# Side-chain changes in a minibinder for a lactose/cellobiose transporter subunit

The target is the PTS lactose/cellobiose transporter subunit IIA from Lacticaseibacillus.

Target sequence: MSTVPEDNPSEVMSIIMNGGEARSAAMAAIKAAKARDFAAAATCMNNARVAVKNAQVAHNSLLSAEARGDGADFSVLLVHAENHLSNALTIIDMADQFVDTYRELTELENRLDAKK

Starting binder sequence: SKTIDELLEELEKTKDPEEIKRLLREIRRAAVNKGVRMGAKVAEENADDPEIKELVEELVKDVRKLQ

Every structure and binding outcome described here comes from computation, and none from measurement.

## Leucine 55 to alanine and glutamate 58 to aspartate

Both changes fall in the binder's third helix, where Leu55 rests against target Ile30 and Phe98, and Glu58 grazes target Lys34 and Tyr102. This variant's predicted binding is stronger than that of the starting design, and it becomes the running best. Ala55 retains only Phe98, while Asp58 settles against Lys34. The shorter acid may sit better beside that lysine, although this design cannot separate the two changes.

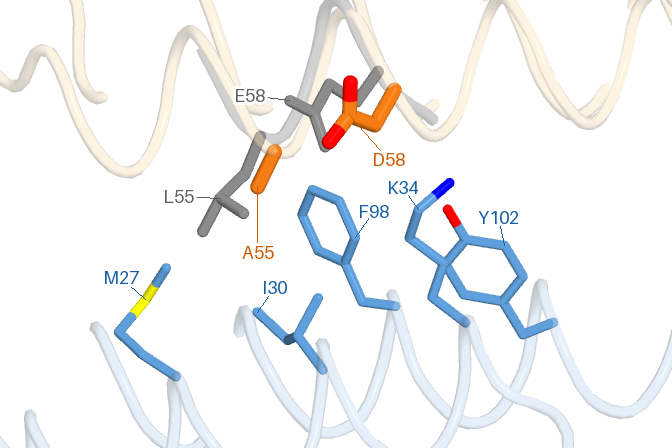
Leucine 55 to alanine and glutamate 58 to aspartate near target Ile30, Lys34 and Phe98, with old side chains gray, new ones orange and target residues blue. These views use one predicted model apiece and draw its polar contacts as dashes; the text follows the consensus of the predictions, so the two can differ.

## Aspartate 58 to glutamate

Binder Asp58, which lies against target Lys34, returns to glutamate while Ala55 stays. The variant behaves in the model as a severely compromised binder, so aspartate is retained. The pose shifts, and Glu58 only brushes Lys34 and Tyr102. Since the charge is the same, side-chain length appears to matter, at least with alanine at position 55.

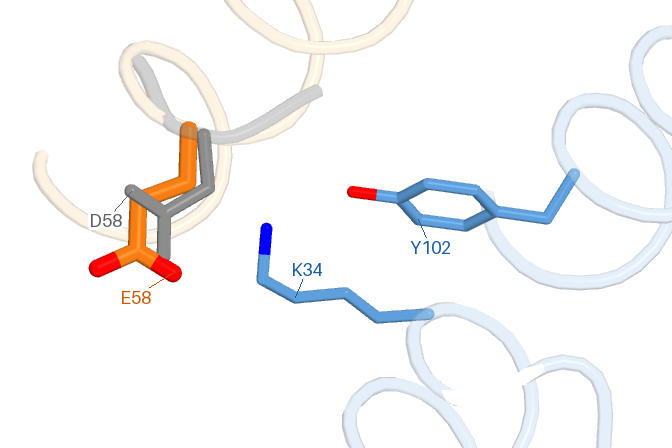
Aspartate 58 to glutamate, beside target Lys34 and Tyr102.

## Asparagine 46 to phenylalanine

Asn46, in the loop between the binder's second and third helices, has no lasting contact with the target. With phenylalanine here, predicted affinity increases, and this design becomes the running best. The ring lies against target Thr90, Ile91 and Met94, and binder Ile52 picks up contact with target Met27. The gain probably comes from covering a largely nonpolar patch that asparagine leaves unused.

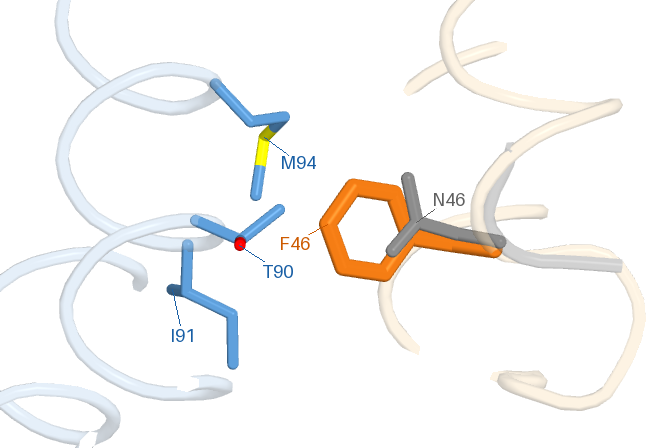
Asparagine 46 to phenylalanine, beside target Thr90, Ile91 and Met94.

## Aspartate 5 to glutamate

Asp5, in the binder's first helix, makes no steady contact with the target. The glutamate form is predicted to perform on a par with the running best, which stays in place. Glu5 also remains clear of the target, as suits a neutral exchange of acids outside the interface.

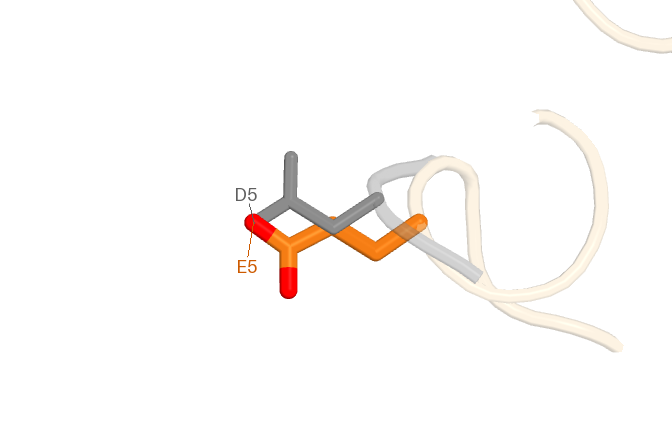
Aspartate 5 to glutamate, with no target residue near enough to draw.

## Glutamate 12 to lysine and leucine 59 to glutamine

Glu12 in the binder's first helix forms salt bridges with target Arg111 and Lys115, while Leu59 in the third nestles against target Phe98, Thr101 and Tyr102. The pair amounts to a major downgrade in predicted binding and is discarded. The model finds no reliable placement for the binder. Lys12 would face like charges and Gln59 would bring a polar group to an aromatic surface, so either could be responsible.

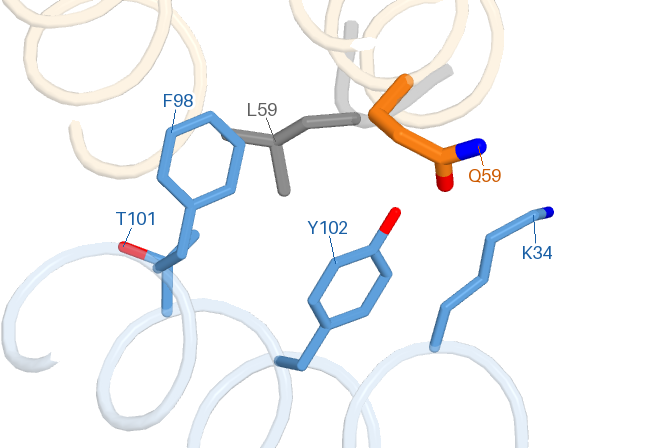
Leucine 59 to glutamine, overlaid on the earlier design's pose, with target Lys34, Phe98, Thr101 and Tyr102.

## Glycine 35 to valine and methionine 38 to phenylalanine

In the binder's second helix, Gly35 skims target Thr101, and Met38 lies across target Gln97, Phe98 and Thr101. Computed binding is level with that of the running best, and neither change is adopted. Both new residues keep the same partners. Elsewhere, binder Asp62 trades its hydrogen bond to target Tyr102 for a salt bridge with target Arg36, and binder Val63 gains target Leu105. Binder Arg28 and Val42 lose target Leu112 and Phe98, respectively. The added bulk seems to be accommodated, with gains and losses roughly cancelling.

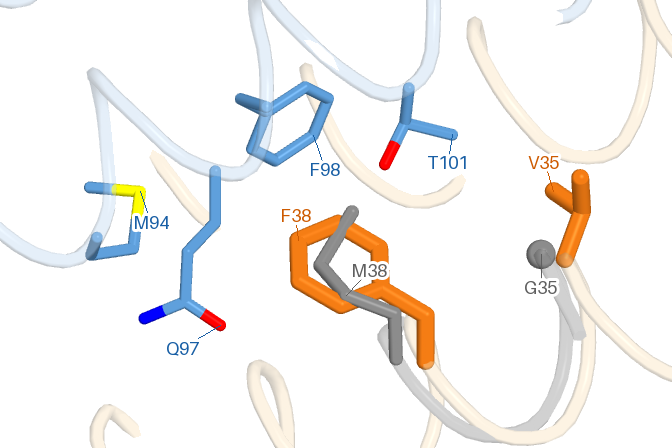
Glycine 35 to valine and methionine 38 to phenylalanine, beside target Met94, Gln97, Phe98 and Thr101.

## Valine 63 to alanine

Val63, late in the binder's third helix, lightly touches target Thr101 and Leu105. The alanine variant is modelled as a much poorer binder and is set aside. Ala63 rests against Leu105, while binder Leu66 moves from that leucine to target Glu109. Valine may help hold the helix end in place, though these small rearrangements hardly explain so large a loss.

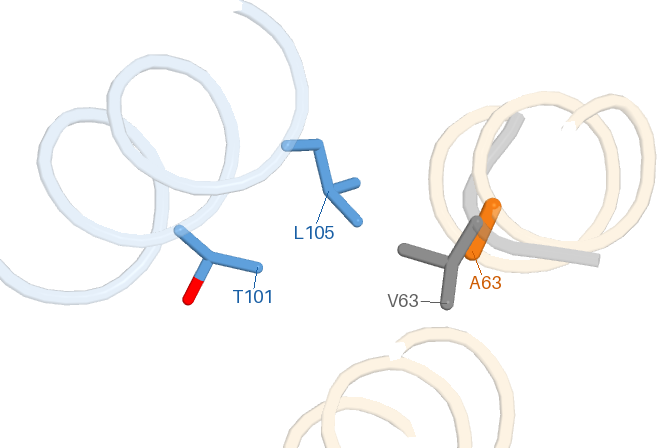
Valine 63 to alanine, beside target Thr101 and Leu105.

## Leucine 8 to alanine and valine 42 to glutamate

Leu8 in the binder's first helix contacts target Leu108 and Arg111, and Val42 in the second contacts target Met94 and Phe98. With both changes, expected affinity falls far below that of the running best, which is kept. Ala8 loses Leu108 and scarcely reaches Arg111, while Glu42 retains the valine's partners. Lost nonpolar contact and a charge against a hydrophobic surface are both plausible costs.

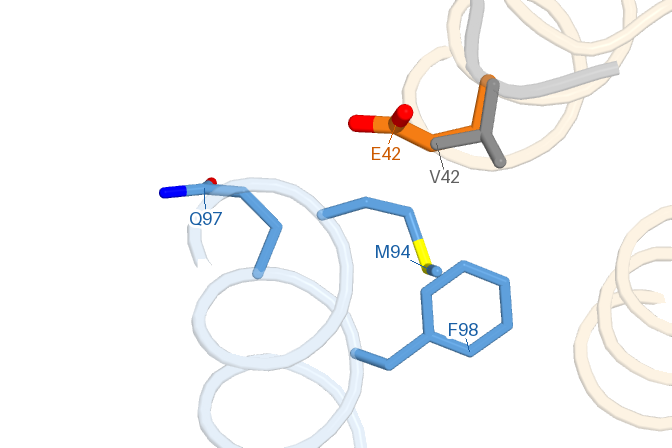
Valine 42 to glutamate, beside target Met94, Gln97 and Phe98.

## Aspartate 49 to serine and leucine 59 to phenylalanine

Asp49 in the binder's loop forms a salt bridge with target Arg23, and Leu59 sits against target Phe98, Thr101 and Tyr102. This form is predicted to perform far worse than the running best and is dropped. Ser49 leaves the target, while Phe59 keeps the leucine's partners. Binder Val42, Phe46 and Ile52 lose target Met94, Ile91 and Met27, respectively. The missing salt bridge, the larger ring or both may loosen the region around the loop.

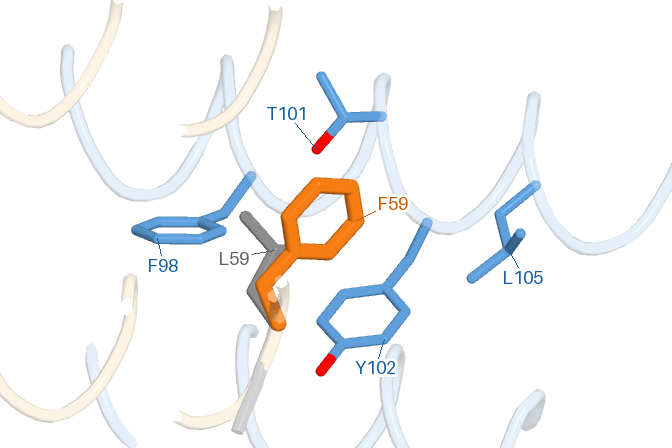
Leucine 59 to phenylalanine, beside target Phe98, Thr101, Tyr102 and Leu105.

## Isoleucine 52 to tyrosine

Ile52, early in the binder's third helix, touches target Met27 and Met94. Tyrosine is a steep downgrade for predicted binding, so isoleucine stays. Tyr52 keeps Met27 but exchanges Met94 for target Ile30 and Ile91. Binder Leu11 gains a backbone hydrogen bond to target Lys115, while binder Arg28 and Met38 lose target Leu112 and Thr101, respectively. These distant effects suggest that the ring fits only by disturbing how the binder sits.

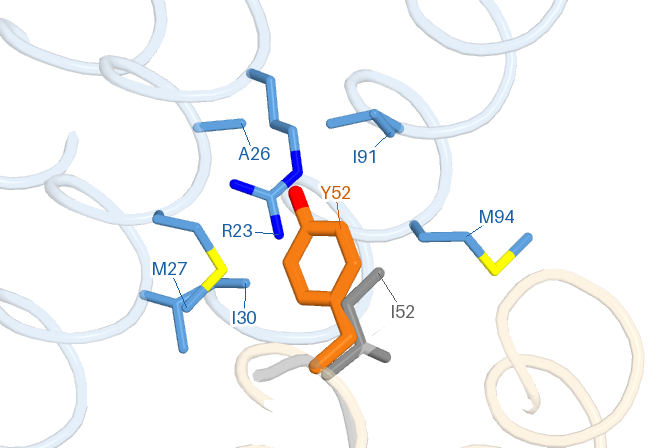
Isoleucine 52 to tyrosine, among target Met27, Ile30, Ile91 and Met94.

## Phenylalanine 46 to leucine and leucine 59 to phenylalanine

Binder Phe46 covers target Thr90, Ile91 and Met94, and binder Leu59 meets target Phe98, Thr101 and Tyr102. The variant's modelled binding is much weaker than that of the running best, and the exchange is rejected. Leu46 misses Ile91, while Phe59 again keeps its position's partners. Binder Leu24 and Ile52 gain target Leu112 and Ile91, respectively, but binder Ala55 and Leu66 lose target Phe98 and Leu105. Both designs containing Phe59 fare badly, which suggests crowding, although neither tests it alone.

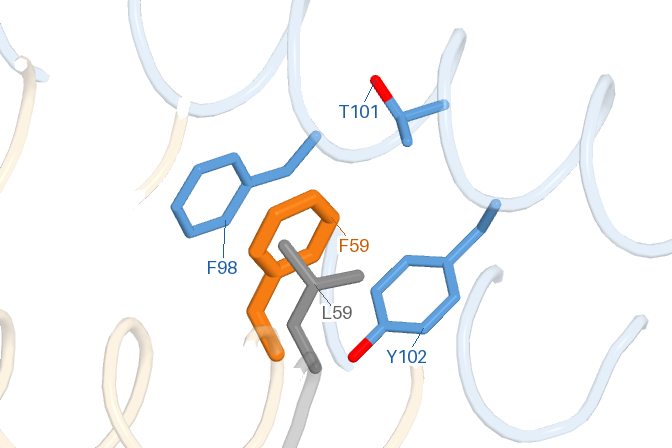
Leucine 59 to phenylalanine, beside target Phe98, Thr101 and Tyr102.

## Glutamate 45 to arginine and aspartate 49 to glycine

Glu45, ending the binder's second helix, grazes target Thr90, while binder Asp49 pairs with target Arg23. The variant behaves in the prediction as a badly impaired binder and is not retained. Arg45 remains marginal, Gly49 has no steady partner, and binder Arg28 loses target Leu112. Losing the Arg23 salt bridge is a likely cost, as with Ser49, but the charge reversal and a more flexible loop could also contribute.

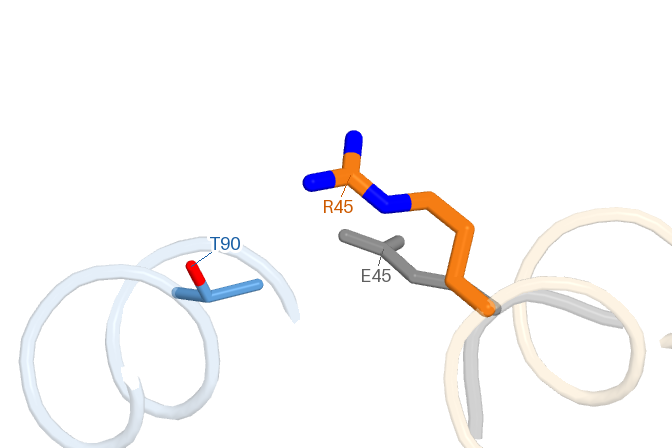
Glutamate 45 to arginine, beside target Thr90.

## Arginine 28 to lysine

Arg28 in the binder's second helix leans on target Leu112. With lysine, computed affinity matches that of the running best, and arginine is left in place. Lys28 touches the same leucine, presumably because either residue offers a long aliphatic stem.

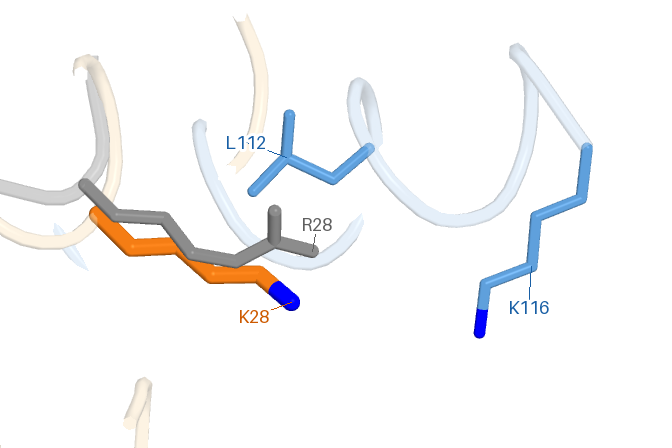
Arginine 28 to lysine, beside target Leu112 and Lys116.

## Leucine 59 to tryptophan and aspartate 62 to tyrosine

In the binder's third helix, Leu59 contacts target Phe98, Thr101 and Tyr102. Its neighbor Asp62 forms a salt bridge with target Lys34 and both rests against and hydrogen-bonds to Tyr102. The doubly aromatic form is expected to perform far worse than the running best and is discarded. No trustworthy binding pose emerges. Two large rings a turn apart may overfill the site, and tyrosine cannot replace the salt bridge.

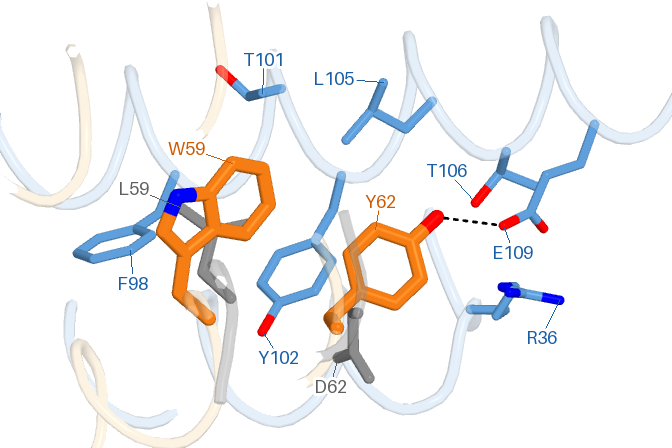
Leucine 59 to tryptophan and aspartate 62 to tyrosine, near target Arg36, Phe98, Tyr102 and Leu105.

## Methionine 38 to glutamine and glutamate 51 to alanine

Binder Met38 spans target Gln97, Phe98 and Thr101, while Glu51 in the binder's third helix pairs with target Arg23 and touches target Met27. Together the changes downgrade predicted binding, and the running best stands. Gln38 loses Phe98, and both new residues only brush their remaining partners. The cost could lie in weaker nonpolar packing, the lost salt bridge or both.

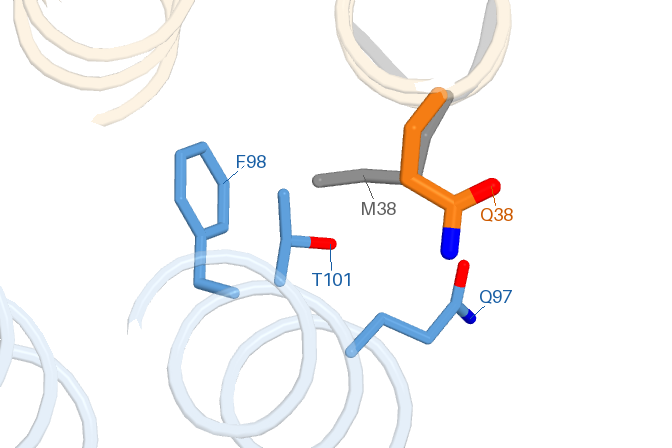
Methionine 38 to glutamine, beside target Gln97, Phe98 and Thr101.

## Leucine 11 to glutamine

Leu11 in the binder's first helix lies against target Lys115. The glutamine variant's predicted binding is comparable to that of the running best, so leucine remains. Gln11 keeps the contact and adds a hydrogen bond to Lys115. At the interface edge, such a bond may do little more than replace one to water.

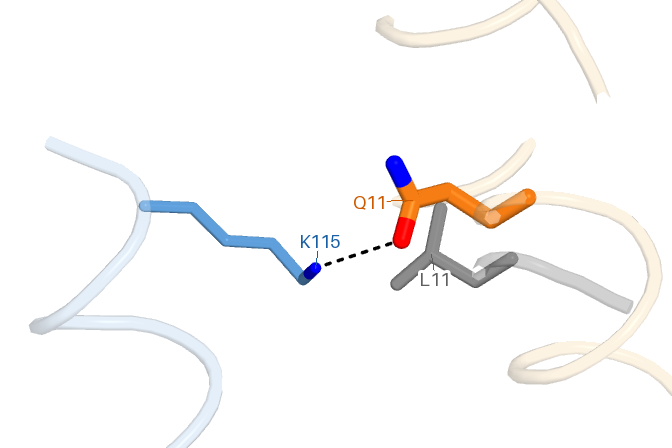
Leucine 11 to glutamine, beside target Lys115.

## Lysine 34 to histidine and aspartate 62 to phenylalanine

The binder's own Lys34, in its second helix, forms a salt bridge with target Glu104. Binder Asp62 pairs with target Lys34 and hydrogen-bonds to target Tyr102. The variant is modelled as a weaker binder and is not carried forward. His34 only skims target Thr101 and Glu104, Phe62 lies against target Arg36, Tyr102 and Leu105, and binder Leu66 gains target Glu109. The new packing apparently fails to repay the lost polar interactions.

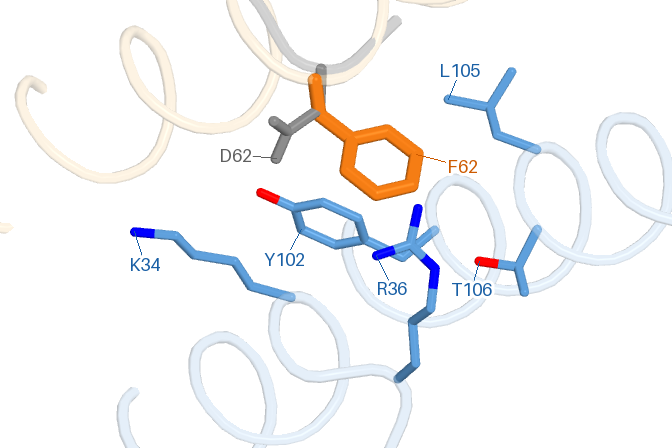
Aspartate 62 to phenylalanine, beside target Lys34, Arg36, Tyr102 and Leu105.

## Isoleucine 52 to glutamine

Binder Ile52 sits against target Met27 and Met94. With glutamine, predicted affinity drops sharply, and isoleucine is kept. Gln52 holds only Met27. Binder Glu45 gains Met94, binder Phe46 shifts from target Thr90 to target Phe98, and binder Met38 loses Phe98. Glutamine and tyrosine both give up Met94 and introduce a polar group, suggesting that this site prefers a compact hydrophobic side chain.

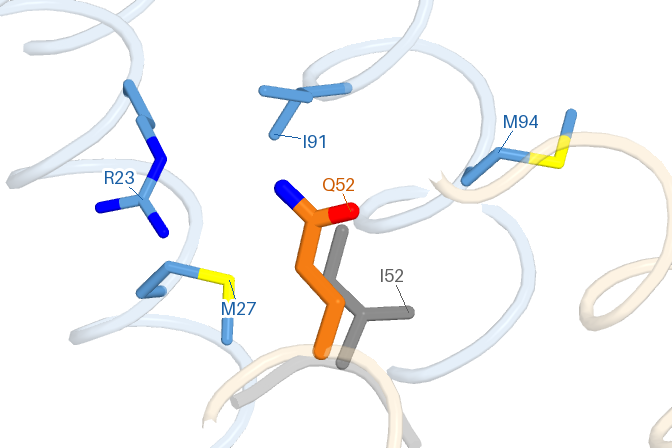
Isoleucine 52 to glutamine, among target Arg23, Met27, Ile91 and Met94.

## The final design and the target's preferences

The best design overall carries asparagine 46 to phenylalanine, leucine 55 to alanine and glutamate 58 to aspartate. Its predicted binding is far stronger than that of the starting design, and its interface is modelled with confidence.

Final binder sequence: SKTIDELLEELEKTKDPEEIKRLLREIRRAAVNKGVRMGAKVAEEFADDPEIKEAVEDLVKDVRKLQ

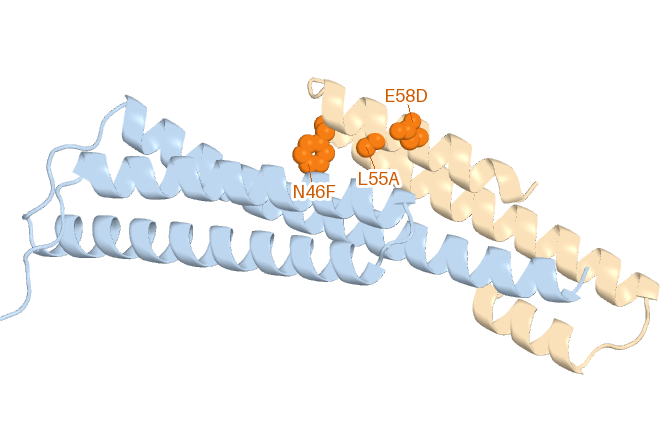
The final complex, with the target pale blue, the binder pale orange and side chains that differ from the start as orange spheres.

The predictions favor a closely fitted hydrophobic center over target Met27, Ile91, Met94, Phe98 and Tyr102. On the binder, single changes support an aromatic ring at position 46, isoleucine at 52 and valine at 63. Paired changes suggest, less directly, keeping nonpolar residues at 38 and 42 and leucine at 59, along with Leu8 against target Leu108.

Around that center, the predictions favor complementary charges. The clearest case is a short acid at binder position 58, with alanine at 55, facing target Lys34. Paired changes also point to binder Asp49 and Glu51 for target Arg23, binder Asp62 for target Lys34 and Tyr102, binder Glu12 for target Arg111 and Lys115, and binder Lys34 for target Glu104. Binder positions 5, 11 and 28 tolerate the changes tried, as do 35 and 38 when enlarged together.

On this computed evidence, a design should avoid polar or oversized residues at binder positions 52 and 59, a longer acid at 58, a smaller residue at 63, and the removal of salt bridges around the hydrophobic center.